Q: A phenylalanine on a target helix, with glutamates nearby, marks this site on a Prolixibacter histidine kinase.

The target, possibly a single domain of that protein, is: MKELSLHILDIVQNSIRAESTRIEITIEDYAQKNEFRILICDNGKGMTPEEIEKALDPFYTSRTTRKVGLGLPLLKQNAEQTGGKLVLSSSVGNGCRVEAVLINNHIDRQPLGDIAETLVQLFASYPNIRFKFNYLTDRGEFNIDTDEVKQILEDVPITNNEVREFLINHIRENLKTIQDHNQ

The starting minibinder is: MEEIKKKLKKYRDELPGDDEIQALYEYIEKLIENEGDISEVFRSSLRLVRLYLRKRREKRRRKRR

The two are predicted to dock like this:
Amino acid sequence: MKELSLHILDIVQNSIRAESTRIEITIEDYAQKNEFRILICDNGKGMTPEEIEKALDPFYTSRTTRKVGLGLPLLKQNAEQTGGKLVLSSSVGNGCRVEAVLINNHIDRQPLGDIAETLVQLFASYPNIRFKFNYLTDRGEFNIDTDEVKQILEDVPITNNEVREFLINHIRENLKTIQDHNQ
Amino acid sequence: MEEIKKKLKKYRDELPGDDEIQALYEYIEKLIENEGDISEVFRSSLRLVRLYLRKRREKRRRKRR
């Protein structure tokens, strides 16, 4: 299935491979502006100009033996198919910033998919990384910060199945209250 | 919020007679019903999950003795 959440997962895996300790994902879903904006920021190693060019090249990323790595070119492709764009900003030592704008009502805009499941899998797989997720709409906003989650949980690990199930449901329910139904 | 409330109620029901879980559940229920602060609903609900897990572990240790 072609879904934006899968591209986001791939891009976040790049941030993890870049040794990030903090990763922030922001989605701006403003139906009245007809824009769906994805912003992914990390504090990892960063990239040289040559590495940026290669990261956006679908032929380079498809020729590596990496199991995850086509998220950037695929997100860029879908953004451009809708009439939007993707900008990757980075320099060595300064992390990476990915910004994609998609035109929301375009017939080729990929659906978001199961972002709640994607996020909680990341939280549980990489409990030592601080993740922040923000979802903003005309109706409101939703935020979650894994440092706050871990502070509240104390000695209960974020990997616990009851915790994971709670977080998935929490994210899904809160997103429903601020989303229009056509995501 | 109805799914969150339903899940937390199940946790409460699995520890019948526990006043601490009951009081926290009732606090969360009123927050949800009164359209209270979403952040406080989250924090309080996650505290209830933590509390439930601790009490469940404690109850299981007593059964093994």
């Amino acid at each position: 299935m072609k879904e934006l959440s899968l591209h986001i997962l791939d891009i976040v895996q790049n941030s993890i491979r870049a040794e990030s300790t903090r990763i922030e994902i922001t989605i701006e879903d403003y139906a009245q502006k007809n824009e769906f904006r994805i912003l992914i920021c990390d504090n990892g190693k960063g990239m040289t100009p040559e590495e940026i060019e290669k990261a956006l090249d679908p032929f380079y990323t498809s020729r590596t033996t990496r199991k995850v790595g086509l998220g950037l070119p695929l997100l860029k492709q879908n953004a451009e198919q809708t009439g939007g764009k993707l900008v990757l900003s980075s320099s060595v030592g300064n992390g990476c910033r990915v910004e994609a704008v998609l035109i929301n009502n375009h017939i080729d805009r990929q659906p978001l998919g199961d972002i709640a499941e994607t996020l909680v899998q990341l939280f549980a797989s990489y409990p030592n990384i601080r993740f922040k997720f923000n979802y903003l709409t005309d109706r409101g906003e939703f935020n979650i910060d894994t440092d706050e989650v871990k502070q509240i949980l104390e000695d209960v690990p974020i990997t616990n199945n009851e915790v994971r199930e709670f977080l998935i449901n929490h994210i899904r329910e809160n997103l429903k209250t601020i989303q229009d139904h056509n995501q | 919020m109805e799914e969150i409330k339903k899940k937390l109620k199940k946790y409460r029901d699995e520890l019948p007679g526990d006043d601490e879980i009951q009081a926290l559940y009732e606090y969360i229920e009123k927050l949800i019903e009164n359209e209270g602060d979403i952040s406080e609903v989250f924090r309080s609900s996650l505290r209830l999950v933590r509390l439930y897990l601790r009490k469940r572990r404690e109850k299981r240790r007593r059964k093994r003795r």

How do they meet?

A: The binder's third helix covers that phenylalanine, F166, and the target's nearby V149, I152 and L153. Its first helix runs past target E162, E165, H170 and E173. Every structure and binding effect here is computed, not measured in a laboratory. Each design builds on the best so far, the incumbent.

Q: Binder K7, in the first helix, forms a salt bridge with target E165. How does K7->L bind compared with the start?

A: It is predicted to bind more tightly, and becomes the incumbent. L7 rests against target E165 and F166, while binder K10 takes over the salt bridge. The likely benefit is extra nonpolar cover for the aromatic ring, with E165 still paired.

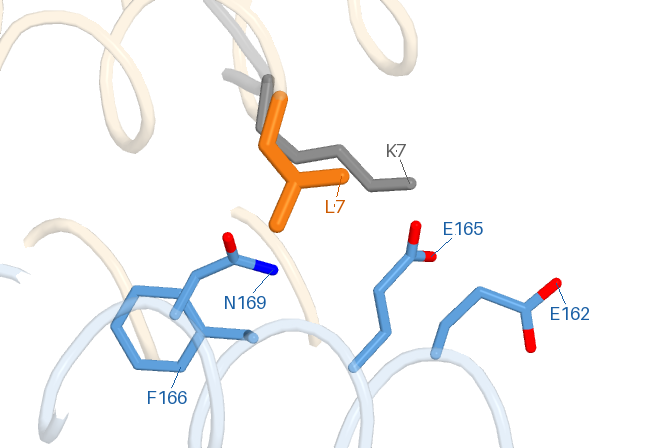
K7->L is shown with the old side chain gray, the new one orange, and target E162, E165, F166 and N169 blue. Throughout, dashed lines are the polar contacts of just the one model drawn; the discussion ignores those that don't recur across predictions.

Q: Binder I4 touches target F166, N169, H170 and E173. R50, in the third helix, hydrogen-bonds to the target's I152 backbone, pairs with E154 and touches L153 and V156. What's the outcome of I4->V/R50->K?

A: No meaningful shift is predicted, so the incumbent stays. V4 reaches the same neighbors, meeting E173 through a backbone hydrogen bond, and K50 keeps both polar links. Both replacements largely preserve the chemistry.

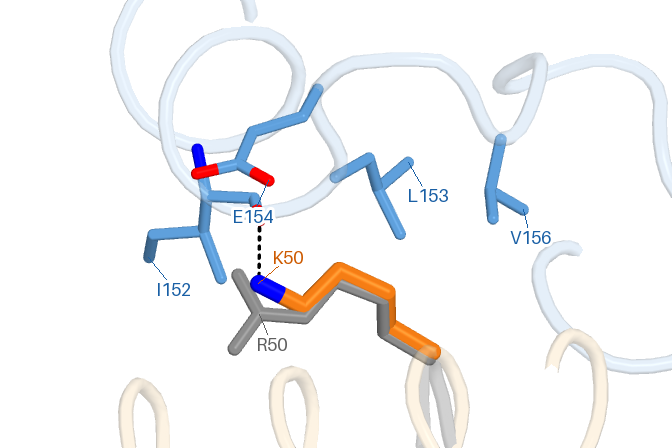
R50->K is shown beside target I152, L153, E154 and V156.

Q: M1, at the binder's tip, makes a backbone hydrogen bond to target E173. How does binding shift, if at all, with M1->L?

A: Predicted binding holds about level, and M1 stays. L1 makes the same bond, which presumably depends little on the side chain.

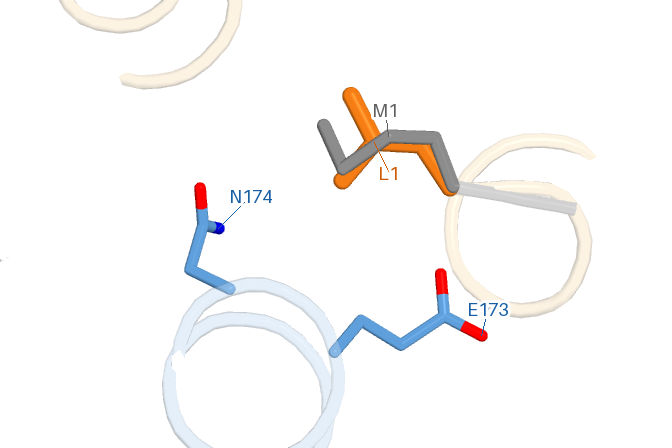
M1->L is shown near target E173 and N174.

Q: Binder F42, in the third helix, lies against target I144, V149, F166, L167 and H170, while R50 holds target I152 and E154. Is F42->L/R50->K going to bind worse?

A: No, the prediction is better, and both replacements carry forward. L42 touches just F166 and H170. K50 keeps the backbone bond and salt bridge, though binder R54 loses its bridges to target E154 and D155. These sparser contacts don't explain the gain. Leucine may fit more comfortably, but this design isolates neither replacement.

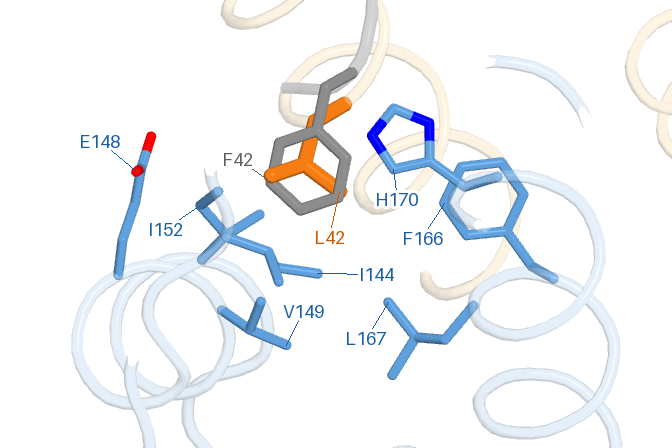
F42->L is shown among target I144, V149, F166, L167 and H170.

Q: Binder L42 now meets target F166 and H170, and Y52, farther along its helix, touches target E162. Describe how L42->P/Y52->L compares with the incumbent.

A: It is predicted to bind far more weakly and is dropped. No reliable bound arrangement emerges, so its contacts are unknown. Proline lacks a backbone amide hydrogen and may disrupt the helix, but losing the tyrosine could also matter.

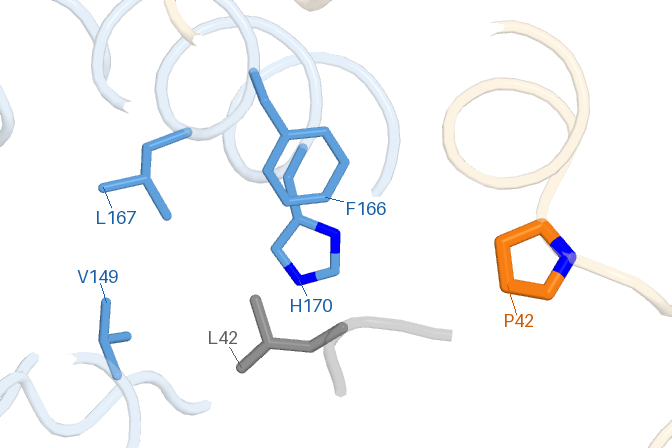
L42->P is laid onto the earlier design's pose, beside target V149, F166, L167 and H170.

Q: Binder E3 touches target E173, and I38, in the third helix, touches target F142. What comes of E3->D/I38->V?

A: No real change in predicted binding, so neither is kept. D3 still touches E173, with their negative charges close together. V38 retains F142 and adds target N174. Both shorter side chains appear tolerated.

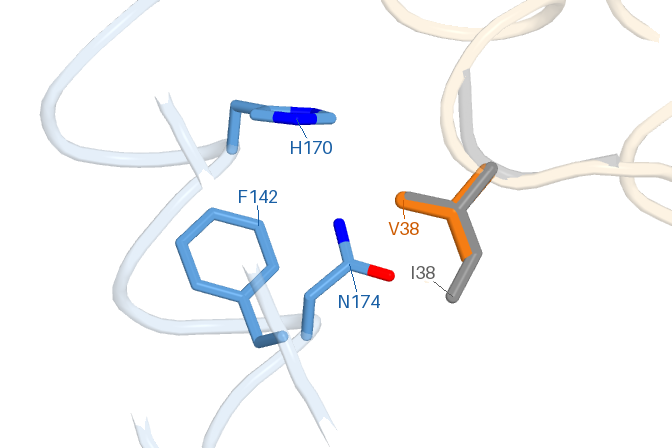
I38->V is shown with target F142, H170 and N174.

Q: Binder R43, in the third helix, forms a salt bridge with target E148 and leans on I152. Can you tell me whether R43->I shifts binding?

A: It doesn't appreciably shift in the prediction, and R43 stays. I43 keeps the I152 contact without the salt bridge, suggesting that this charge pair contributes little.

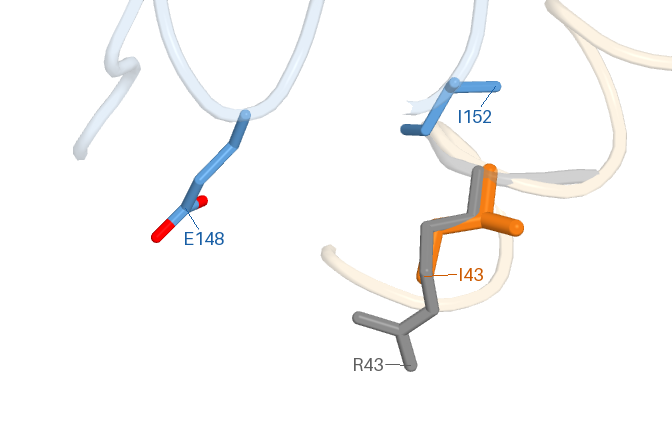
R43->I is shown next to target E148 and I152.

Q: In the incumbent's first helix, I4 sits against target N169, H170 and E173. Is I4->F going to bind worse?

A: Yes, far worse by the prediction, so I4 remains. F4 keeps those neighbors and reaches F166, while binder K10 loses its bridge to target E165. The ring may be too bulky, unsettling the helix even as it touches more of the target.

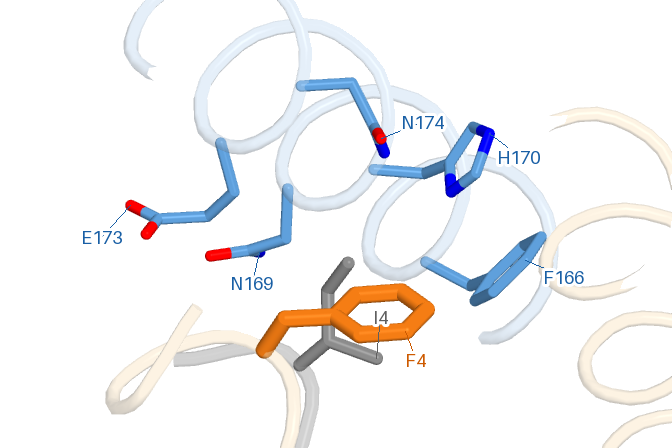
I4->F is shown against target F166, N169, H170 and E173.

Q: Binder K50 bonds to the target's I152 backbone, pairs with E154 and touches L153 and V156. How does K50->E compare with the incumbent?

A: Its computed binding is much weaker, and it is discarded. E50 retains only the V156 contact. Glutamate cannot donate a hydrogen bond to a backbone carbonyl and probably repels E154, so this loop seems to need a positive partner.

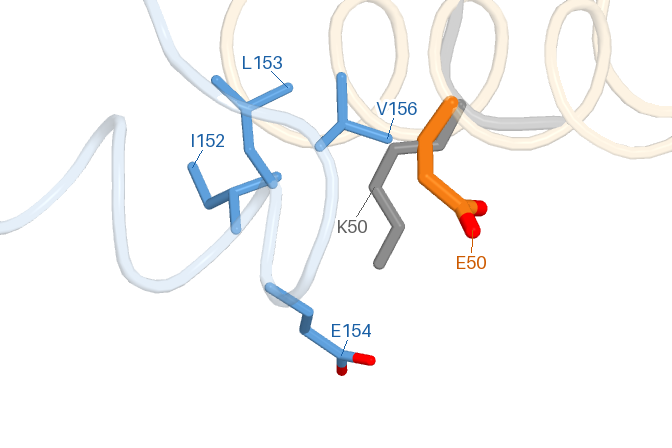
K50->E is shown beside target I152, L153, E154 and V156.

Q: With binder R43 on target E148 and I152, and K50 at that same loop, what's the outcome of R43->L/K50->R?

A: A predicted reduction, so the incumbent stands. L43 keeps I152 but loses E148. R50 preserves lysine's links, and binder R54 regains its bridges to target E154 and D155, so the contacts offer no clear explanation. Since isoleucine at 43 is tolerated, lysine may suit position 50 better here, though L43 could be responsible instead.

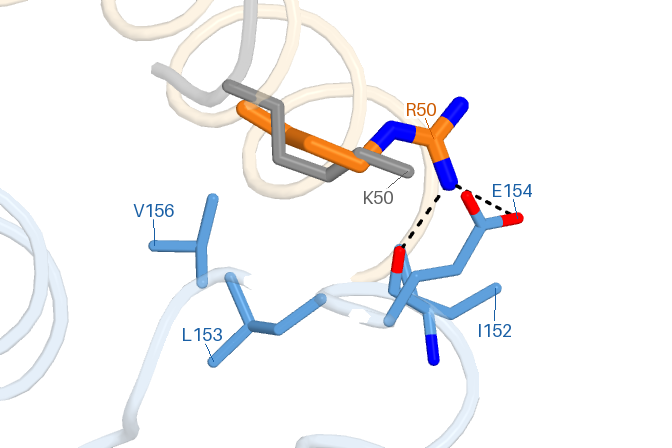
K50->R is shown with target I152, L153, E154 and V156.

Q: Binder I4 touches target N169, H170 and E173, and R56, late in the third helix, pairs with target E162. Does I4->T/R56->A move binding either way?

A: Predicted binding shifts downward, and neither is adopted. T4 hydrogen-bonds to E173 but gives up isoleucine's packing, and A56 has no lasting contact. Either the lost nonpolar contact or the lost salt bridge could account for it.

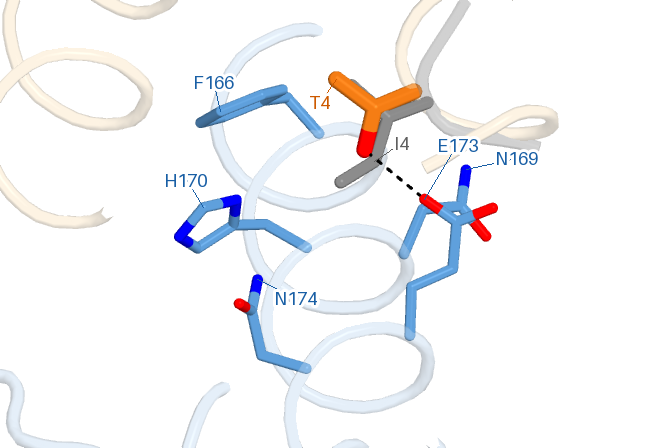
I4->T is shown near target F166, N169, H170 and E173.

Q: Binder I38 rests on target F142. Is I38->V alone going to bind worse?

A: No, it is expected to bind about equally, and I38 stays. V38 again touches F142 and N174, so isoleucine's extra carbon seems dispensable.

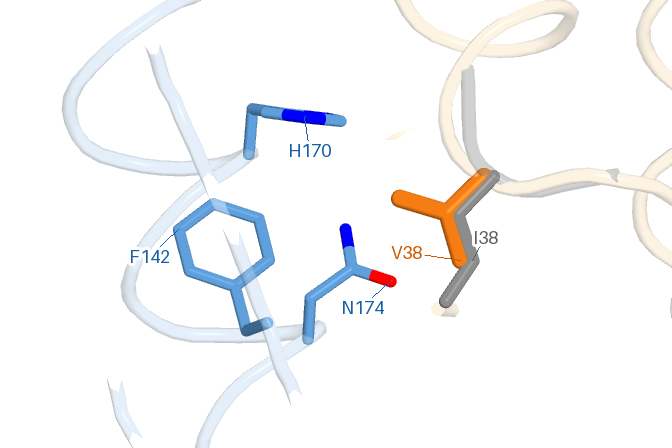
I38->V is shown beside target F142, H170 and N174.

Q: Binder L7 lies against target E165 and F166. Describe how L7->K binds relative to the incumbent.

A: More weakly in the prediction, so L7 is retained. K7 recovers the E165 salt bridge, but binder K10 loses it, and position 7 no longer touches F166. This supports the idea that covering the ring is worth more here than a charge.

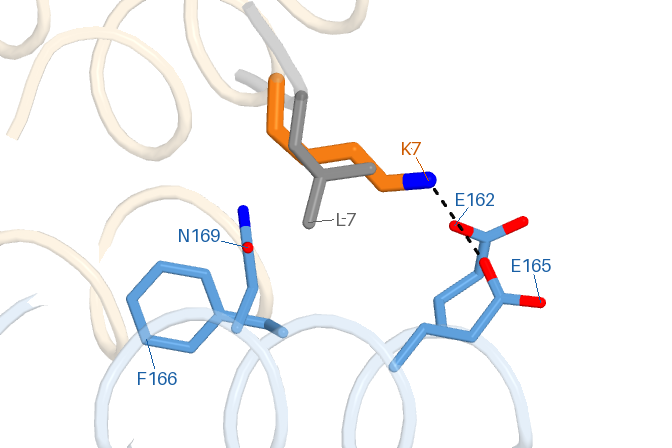
L7->K is shown with target E162, E165, F166 and N169.

Q: Binder L46, in the third helix, nestles among target V149, I152 and F166. What results from L46->I?

A: A drop in modelled binding, so L46 stays. I46 keeps I152 and F166 but trades V149 for L153. Isoleucine branches closer to the backbone, a shape that probably suits this patch less well.

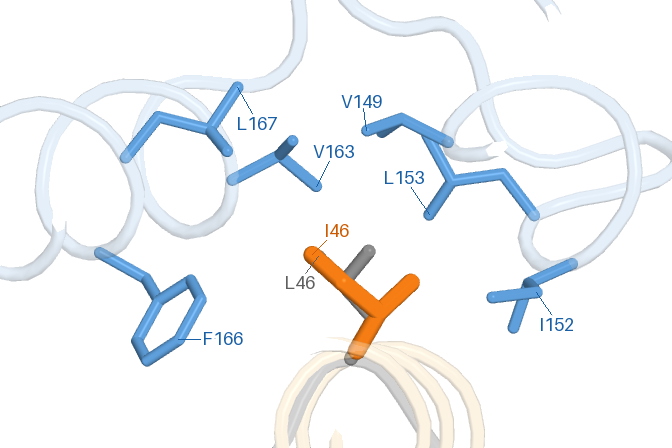
L46->I is shown among target V149, I152, L153 and F166.

Q: Binder L7 touches target E165 and F166, while its neighbor L8 only grazes F166. How does binding shift, if at all, with L7->N/L8->W?

A: It shifts sharply downward in the prediction, and the incumbent holds. Neither new side chain keeps a stable contact, and binder I4 loses target N169 and H170. Polar asparagine likely forfeits leucine's cover of F166, though the bulky tryptophan may share the blame.

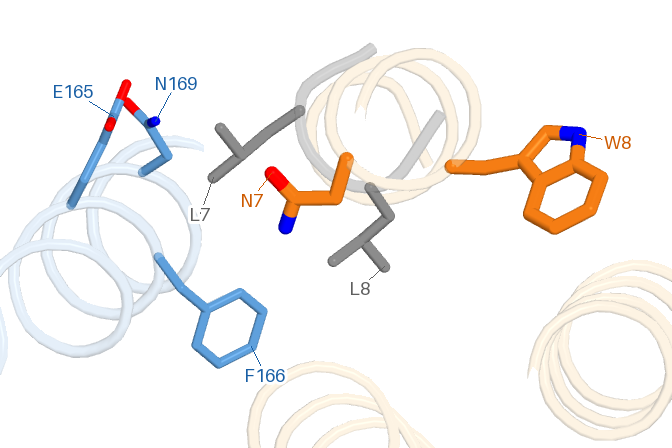
L7->N/L8->W is shown near target E165, F166 and N169.

Q: Which design is best overall?

A: The one carrying K7->L/F42->L/R50->K. It is predicted to bind better than the start, with a confidently modelled interface.

Its sequence is: MEEIKKLLKKYRDELPGDDEIQALYEYIEKLIENEGDISEVLRSSLRLVKLYLRKRREKRRRKRR

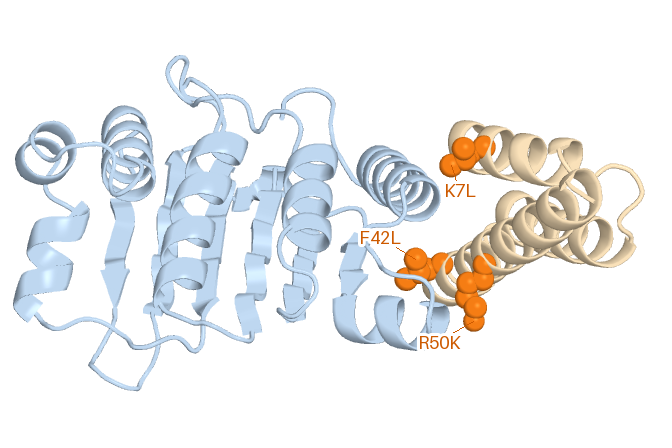
The whole final complex is shown with the target pale blue, the binder pale orange and the side chains of K7->L/F42->L/R50->K as orange spheres.

Q: What does this target want from a binder?

A: The predictions favor medium-sized nonpolar side chains around target F166, with leucines at binder positions 7, 42 and 46, although L42's gain comes only alongside K50. Position 4 suits a compact nonpolar residue such as isoleucine or, apparently, valine. Position 50 needs a positive hydrogen-bond donor, perhaps preferably lysine, for the target's I152 backbone and E154. Binder positions 1, 3, 38 and 43 allow some latitude.

They disfavor a negative charge at 50, phenylalanine at 4, lysine at 7 and isoleucine at 46. From paired replacements, and so less certainly, they also warn against proline in the third helix, tryptophan at 8, small polar residues at 4 or 7, and giving up Y52 or R56 beside target E162.